# Interface edits in an antibody Fv against MW0995

The target was the UPF0358 protein MW0995 from *Staphylococcus aureus*. The site was a largely helical surface that mixed hydrophobic side chains with acidic and basic ones. All structures and outcomes here were computed, and none was tested experimentally.

Target sequence: MAKQATMKNAALKQLTKDADEILHLIKVQLDNLTLPSCPLYEEVLDTQMFGLQKEVDFAVKLGLVDREDGKQIMLRLEKELSKLHEAFTLV

Starting Fv: VH: QVQLQQSGPRLVRPSQTLSLTCAISGDSITNFRYSWSWIRQSPSRGLEWLGRTNVGSSPSNDYAVSVKSRITVNPDTSRNQFTLQLNSVTPEDTALYYCARSRHRFFPRGFEYWGQGTLVTVSS VL: QSALTQPASVSGSPGQSITISCTGTSSDIGGLNYVTWYQQHPDKAPKVLLYYVSKRPSGVSSRFSGSKSGNTASLTISGLQAEDQADYHCSSYASSDTYVFGGGTKLTVL

In silico complex, binder last:
Amino acid sequence: MAKQATMKNAALKQLTKDADEILHLIKVQLDNLTLPSCPLYEEVLDTQMFGLQKEVDFAVKLGLVDREDGKQIMLRLEKELSKLHEAFTLV
Amino acid sequence: QVQLQQSGPRLVRPSQTLSLTCAISGDSITNFRYSWSWIRQSPSRGLEWLGRTNVGSSPSNDYAVSVKSRITVNPDTSRNQFTLQLNSVTPEDTALYYCARSRHRFFPRGFEYWGQGTLVTVSS
Amino acid sequence: QSALTQPASVSGSPGQSITISCTGTSSDIGGLNYVTWYQQHPDKAPKVLLYYVSKRPSGVSSRFSGSKSGNTASLTISGLQAEDQADYHCSSYASSDTYVFGGGTKLTVL
Repeated sequence: MAKQATMKNAALKQLTKDADEILHLIKVQLDNLTLPSCPLYEEVLDTQMFGLQKEVDFAVKLGLVDREDGKQIMLRLEKELSKLHEAFTLV
Repeated sequence: QVQLQQSGPRLVRPSQTLSLTCAISGDSITNFRYSWSWIRQSPSRGLEWLGRTNVGSSPSNDYAVSVKSRITVNPDTSRNQFTLQLNSVTPEDTALYYCARSRHRFFPRGFEYWGQGTLVTVSS
Repeated sequence: QSALTQPASVSGSPGQSITISCTGTSSDIGGLNYVTWYQQHPDKAPKVLLYYVSKRPSGVSSRFSGSKSGNTASLTISGLQAEDQADYHCSSYASSDTYVFGGGTKLTVL
């Protein structure tokens, strides 16, 4: 009981930390919209988002994170990512 | 040059299962950056996204609410192809069916590659 | 019964500009920036004109531009040409992790 609760807390904390690192990458790009963005930027973020999704899936399969909590972690990043996509639209 | 080649029957009887296959060349179905969809087009409903398979992601499939109870999209990684199965068809399922590729849902750029289309008629 | 509302038809003369609207909700166009526009000529699959509201793929003319305000996205075609006569579809990647389409707009070049 205590060890399982401790591992659940550690898993959610680690996932939140990993999500925050990706969020930082998104915010850095949002702050630097006038700099040339290269096609590799989207591929780097695509890889990071895919990696985090795999971490979330693993934690959910092990019962360390509820499926809904995993969805919320990803949605927070997707919402910020959509702001970046909007900022790159238009000439 | 990515190409999507469709195959399958063009006439299906009501209550049967509509089955179509989409073969992929120039890319791999296991490429985690992409998702593989079925889309249909009819005069009465226009374009309608039916569902996709997301190899290596969770959930591995996403389906439109309108068909969720009847649809299955299956990848076949050994043959580099994916299939549509739509159960219990009615004449309302008569449409031009396309397979298509899109980026993973984090970078949804729409559908840049489409199969040639298969007109499926559901009729007695 | 399309999730997104487009006018059924629009027309213009060569050299003019026209705009096609696409109206949805806060769960698709209004809340996300994943609007895609397609051009479809007879007997052909749709071709992407714009994605992310206004971004043009390589090879698409700068005569095609897009914008969004609230729940409505717009496609503008400037300098109309005969070959622009086609069906135009909007779509959005919605918050439900699904793609939704408009009913399509037939553009006639007079």

Numbering is sequential along each chain, rather than by an antibody scheme. Binder residues are marked VH or VL, and unmarked residues belong to the target. Each mutant was compared with its parent, the best design at that point.

At the start, CDR-H3 laid VH Phe106 against Met49, Met74 and Glu78, and VH Phe107 against Glu42, Leu45, Asp46, Leu81 and His85. Around them, VH Arg103, VH Arg105 and VH Arg109 formed salt bridges with Asp46, Glu78 and Glu42, respectively.

## The VL rim and CDR-H3

Editing VL glycine 31 to serine and VL serine 54 to asparagine left predicted affinity about unchanged. Neither residue at VL 31 held a steady contact. In CDR-L2, VL Asn54 turned a glancing approach to Thr89 into packing and a hydrogen bond to its backbone, but VH Arg33 lost its salt bridge to Glu43. The parent was retained.

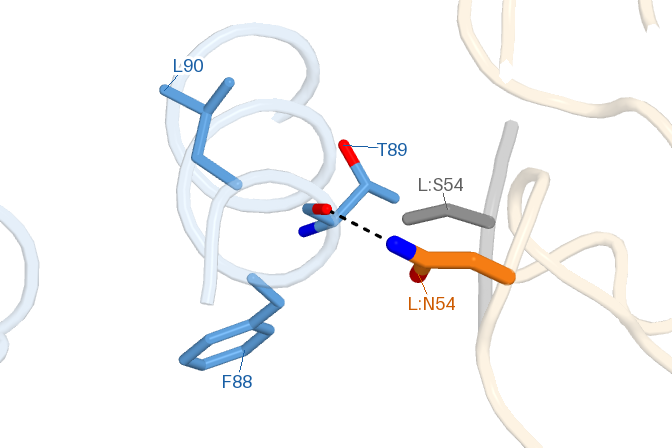
VL serine 54 to asparagine beside Phe88, Thr89 and Leu90, with the old side chain gray, the new one orange and target residues blue. Here and below, any dashes link polar atoms that lie close in one sampled model; the text follows the consensus of the predictions, so the two can differ.

The pairing of VH phenylalanine 107 to tyrosine with VL serine 54 to glutamine signalled a predicted affinity loss and was dropped. The complex could not be modelled reliably. The added hydroxyl may have been hard to bury near Leu45 and Leu81, although the two edits were not separated.

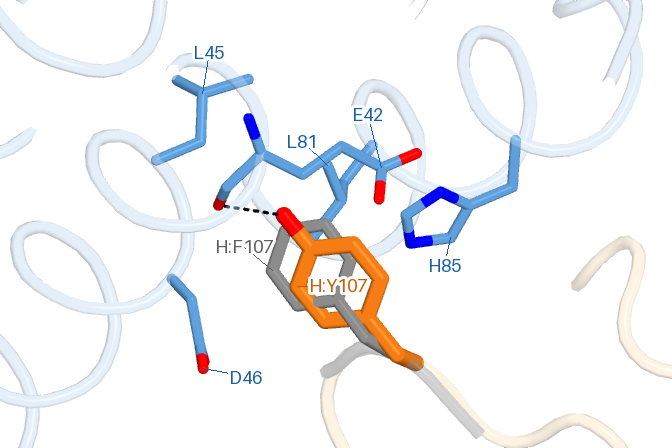
VH phenylalanine 107 to tyrosine among Glu42, Leu45, Asp46, Leu81 and His85.

VH proline 108 to aspartate yielded a tighter predicted binder, which became the parent. Neither residue made steady contact with the target, so the effect was probably indirect, perhaps a freeing of the CDR-H3 backbone from proline's constraint. Among shifts elsewhere, VH Arg33 gained a salt bridge to Asp46 and VL Leu32 settled against Glu78.

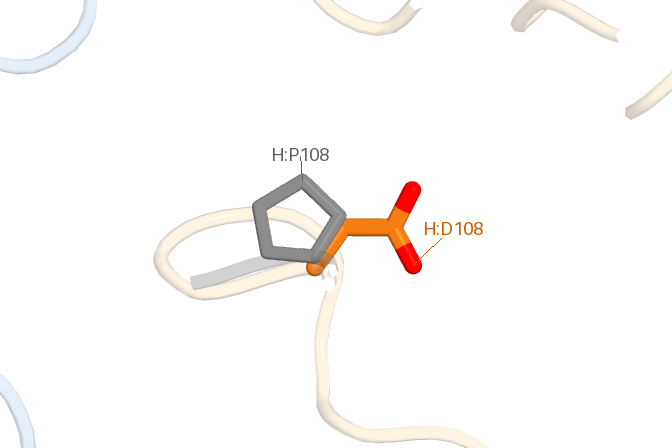
VH proline 108 to aspartate, with no target residue near enough to draw.

## CDR-H2 and the other contact loops

In the modelled complex, the VH proline 59 to tryptophan mutant bound about as favorably as the parent and was not kept. The proline had only grazed Lys61, and the much larger indole found no lasting partner.

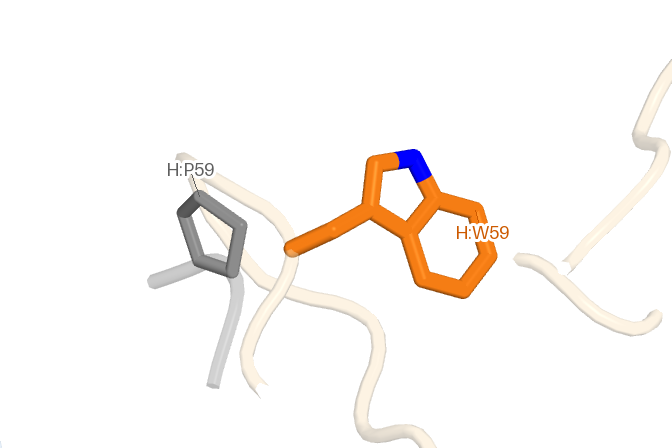
VH proline 59 to tryptophan, with the parent overlaid on the new pose.

Editing VL glycine 31 to arginine compromised predicted affinity. This CDR-L1 position still made no steady contact, while VH Arg33 lost its salt bridges to Glu43 and Asp46. Local contacts did not explain the result.

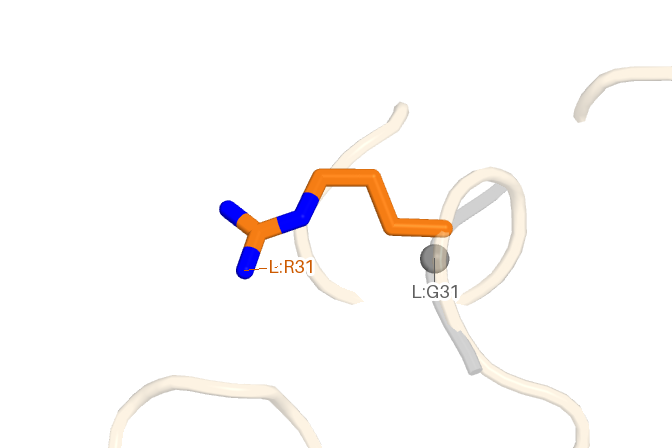
VL glycine 31 to arginine, with the parent overlaid on the new pose.

An affinity loss was also predicted for VH serine 57 to leucine, VH phenylalanine 107 to methionine and VL serine 54 to threonine together. VH Leu57 gave up the serine's contact with Phe50, while VL Thr54 preserved a hydrogen bond to Thr89. VH Met107 reached Asp46 and Leu81 but no longer Glu42, Leu45 or His85, suggesting that a flexible chain filled this pocket less well than a ring.

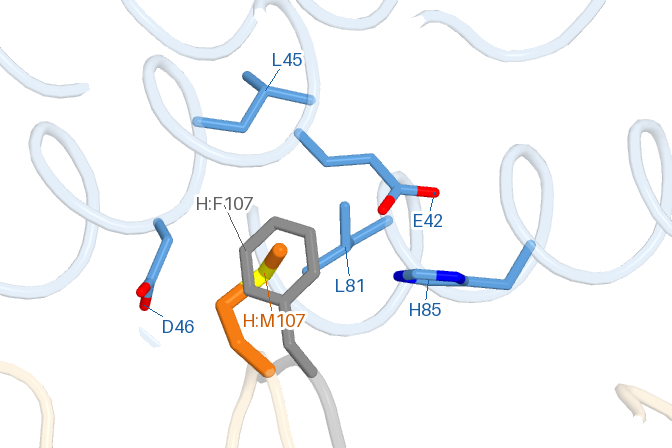
VH phenylalanine 107 to methionine among Glu42, Leu45, Asp46, Leu81 and His85.

VH serine 58 to glutamate, VH arginine 103 to lysine and VL tyrosine 52 to leucine jointly yielded a tighter predicted binder, and all were carried forward. Where the serine had only brushed Lys54, VH Glu58 formed a salt bridge with Lys61. VH Lys103 lost the arginine's bridge to Asp46, and VL Leu52 lay against His85 as the tyrosine had. The new charge pair was a plausible contributor, but no edit was tested alone.

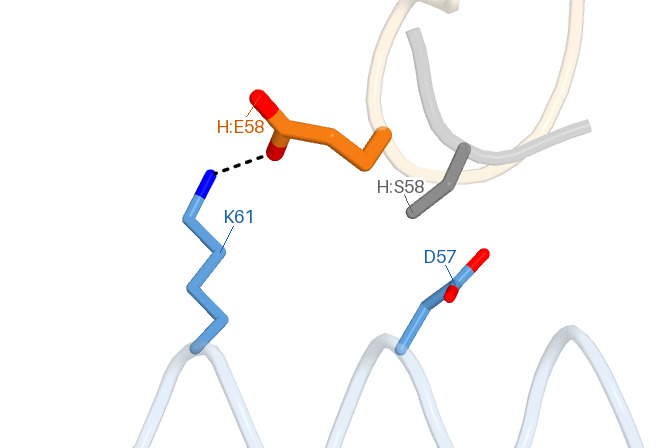
VH serine 58 to glutamate near Asp57 and Lys61.

## CDR-H3 and the VL contacts around His85

In the computed complex, the VH histidine 104 to glycine mutant bound about as well as the parent, which was retained. The histidine's hydrogen bond to Asp46 and its packing against Asp46 and Phe50 disappeared. Either these were worth little, or new contacts, such as VH Phe106 with Leu81, compensated.

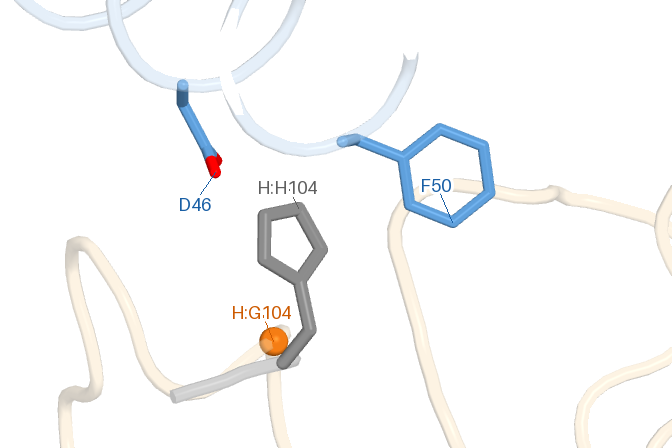
VH histidine 104 to glycine beside Asp46 and Phe50.

Editing VL tyrosine 34 to arginine and VL leucine 52 to glutamine severely compromised predicted affinity. The tyrosine had hydrogen-bonded to Glu78, which the arginine scarcely reached despite its complementary charge. VL Gln52 stayed against His85 and added a hydrogen bond, but VL Leu32 lost contact with Glu78 and Lys79. Removing the ring may have unsettled CDR-L1.

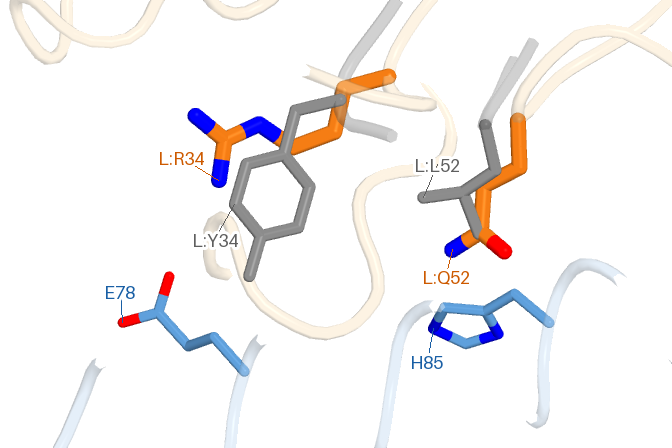
VL leucine 52 to glutamine and VL tyrosine 34 to arginine, with Glu78 and His85.

VH phenylalanine 106 to isoleucine brought a large predicted affinity loss. The ring had rested against Met49, Gln53, Met74 and Glu78, with its backbone hydrogen-bonded to His85, whereas the mutant could not be placed with confidence. A shorter, branched side chain probably could not span the same surface, so hydrophobicity alone appeared insufficient.

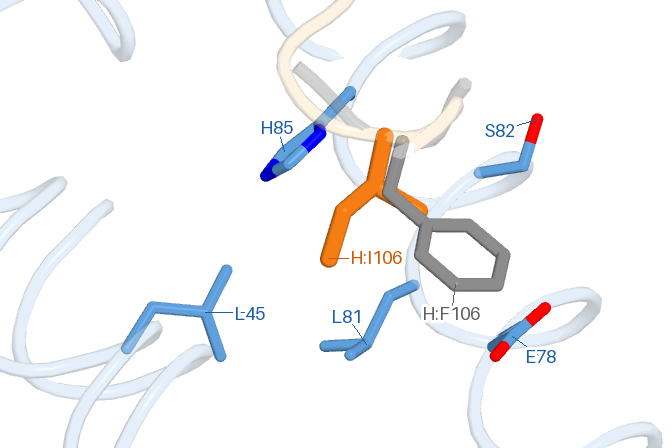
VH phenylalanine 106 to isoleucine near Leu45, Glu78, Leu81, Ser82 and His85, with the parent overlaid on the new pose.

VH phenylalanine 107 to asparagine yielded a looser predicted binder. The asparagine engaged only Asp46, through packing and a backbone hydrogen bond, and gave up Glu42, Leu45, Leu81 and His85. This single edit supported the inference that the pocket favored a large nonpolar ring.

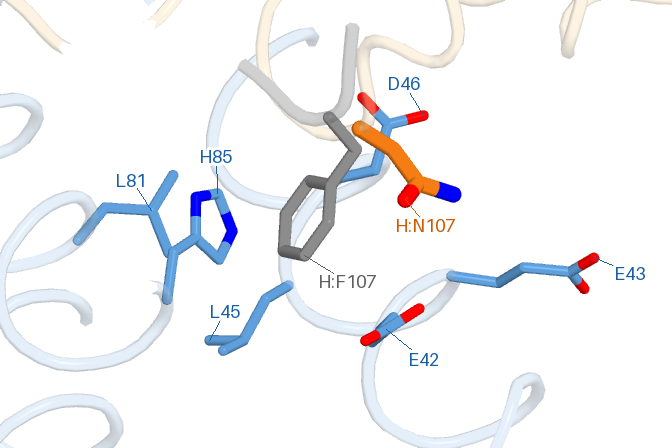
VH phenylalanine 107 to asparagine among Glu42, Leu45, Asp46, Leu81 and His85.

When modelled, the mutant combining VH histidine 104 to serine and VL asparagine 33 to histidine bound slightly more favorably and became the parent. VH Ser104 kept the hydrogen bond to Asp46 with less bulk, while VL His33 lost the asparagine's contacts with Ser82. VL Tyr34 traded its bond to Glu78 for packing against His85. These exchanges did not clearly account for the small gain.

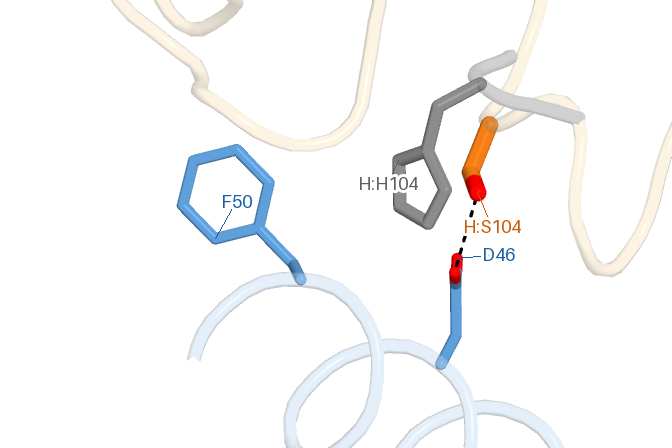
VH histidine 104 to serine beside Asp46 and Phe50.

Editing VH phenylalanine 107 to tyrosine and VL tyrosine 34 to histidine sharply reduced predicted affinity. Both original rings had touched His85, and no dependable binding arrangement emerged for the mutant. Keeping both positions aromatic was apparently not enough, although either edit could have been responsible.

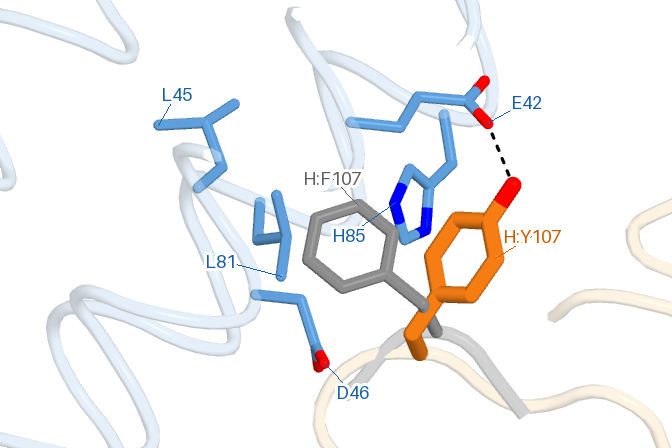
VH phenylalanine 107 to tyrosine, with Glu42, Leu45, Asp46, Leu81 and His85.

VH serine 104 to tyrosine registered as a predicted affinity loss. The tyrosine exchanged the hydrogen bond to Asp46 for packing against Phe50 and Gln53. Because glycine had lost that bond without penalty, the tyrosine's bulk was the likelier cause, perhaps by shifting how the loop sat.

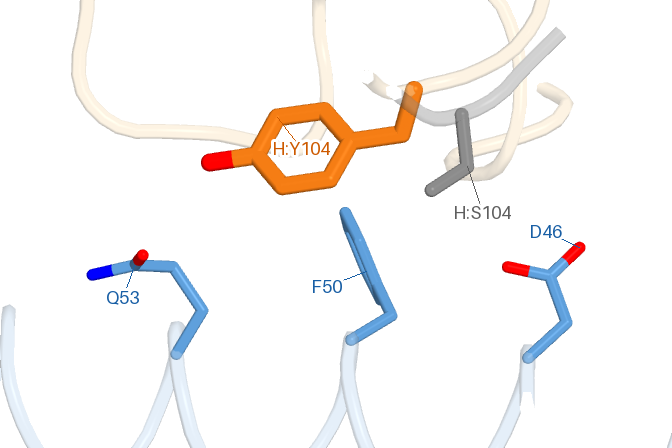
VH serine 104 to tyrosine beside Asp46, Phe50 and Gln53.

VH serine 104 to tyrosine, VH phenylalanine 106 to tyrosine and VL histidine 33 to asparagine together yielded a far looser predicted binder. VH Tyr104 again met Phe50 and Gln53, and VL Asn33 regained hydrogen bonding to Ser82. VH Tyr106 kept the ring's packing and bonded to Gln53, but lost the backbone hydrogen bond to His85. The bridge from VH Glu58 to Lys61 also broke. The loss exceeded that from VH Tyr104 alone, possibly because the hydroxyl at VH 106 displaced the loop.

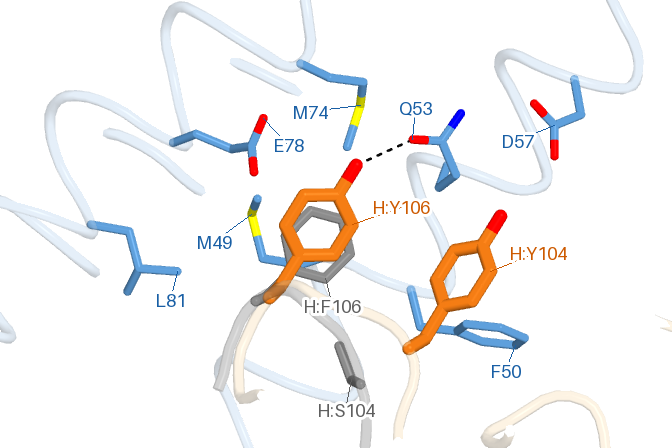
VH phenylalanine 106 to tyrosine and VH serine 104 to tyrosine, with target residues including Met49, Phe50, Gln53, Met74 and Glu78.

In the predictions, the mutant with VL leucine 32 to glutamine and VL tyrosine 34 to asparagine bound far less favorably than the parent. The leucine had lain against Glu78 and Lys79 and the tyrosine against His85, but the mutant's position on the target was too uncertain to assign contacts. Polar amides probably substituted poorly for these packing surfaces.

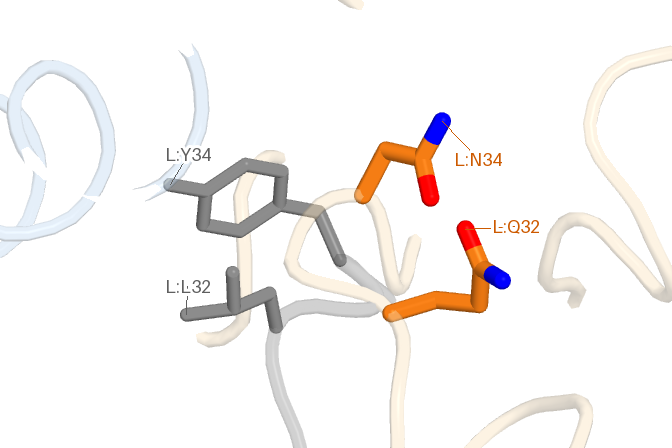
VL leucine 32 to glutamine and VL tyrosine 34 to asparagine, with the parent overlaid on the new pose.

## The whole interface

The best design carried VH serine 58 to glutamate, VH arginine 103 to lysine, VH histidine 104 to serine, VH proline 108 to aspartate, VL asparagine 33 to histidine and VL tyrosine 52 to leucine. It was predicted to bind far better than the starting Fv, with moderate confidence in its interface.

Final Fv: VH: QVQLQQSGPRLVRPSQTLSLTCAISGDSITNFRYSWSWIRQSPSRGLEWLGRTNVGSEPSNDYAVSVKSRITVNPDTSRNQFTLQLNSVTPEDTALYYCARSKSRFFDRGFEYWGQGTLVTVSS VL: QSALTQPASVSGSPGQSITISCTGTSSDIGGLHYVTWYQQHPDKAPKVLLYLVSKRPSGVSSRFSGSKSGNTASLTISGLQAEDQADYHCSSYASSDTYVFGGGTKLTVL

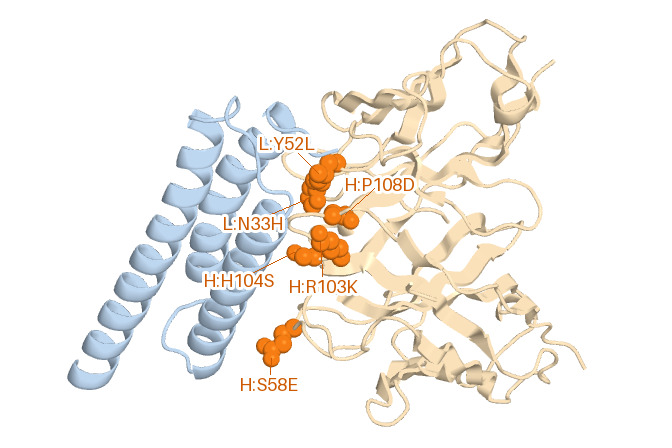
The final complex, with the target pale blue, the binder pale orange and side chains that differ from the start as orange spheres.

The predictions favored phenylalanine at both VH 106 and VH 107, one against Met49 and Met74 and the other against Leu45, Leu81 and His85. Every mutant that replaced either fared worse, although only isoleucine at VH 106 and asparagine at VH 107 were tested alone. They also favored keeping VL Tyr34 against His85 and VL Leu32 against Glu78 and Lys79, on evidence from combined edits only.

Around this core, the favored design matched charges: VH Lys103 and VH Arg109 with Glu42, VH Arg105 with Glu78, and VH Glu58 with Lys61. Aspartate was preferred to proline at VH 108, and VH 104 accepted serine, glycine or histidine. The predictions argued against tyrosine at VH 104, arginine at VL 31, and trading the central rings for smaller or more polar side chains.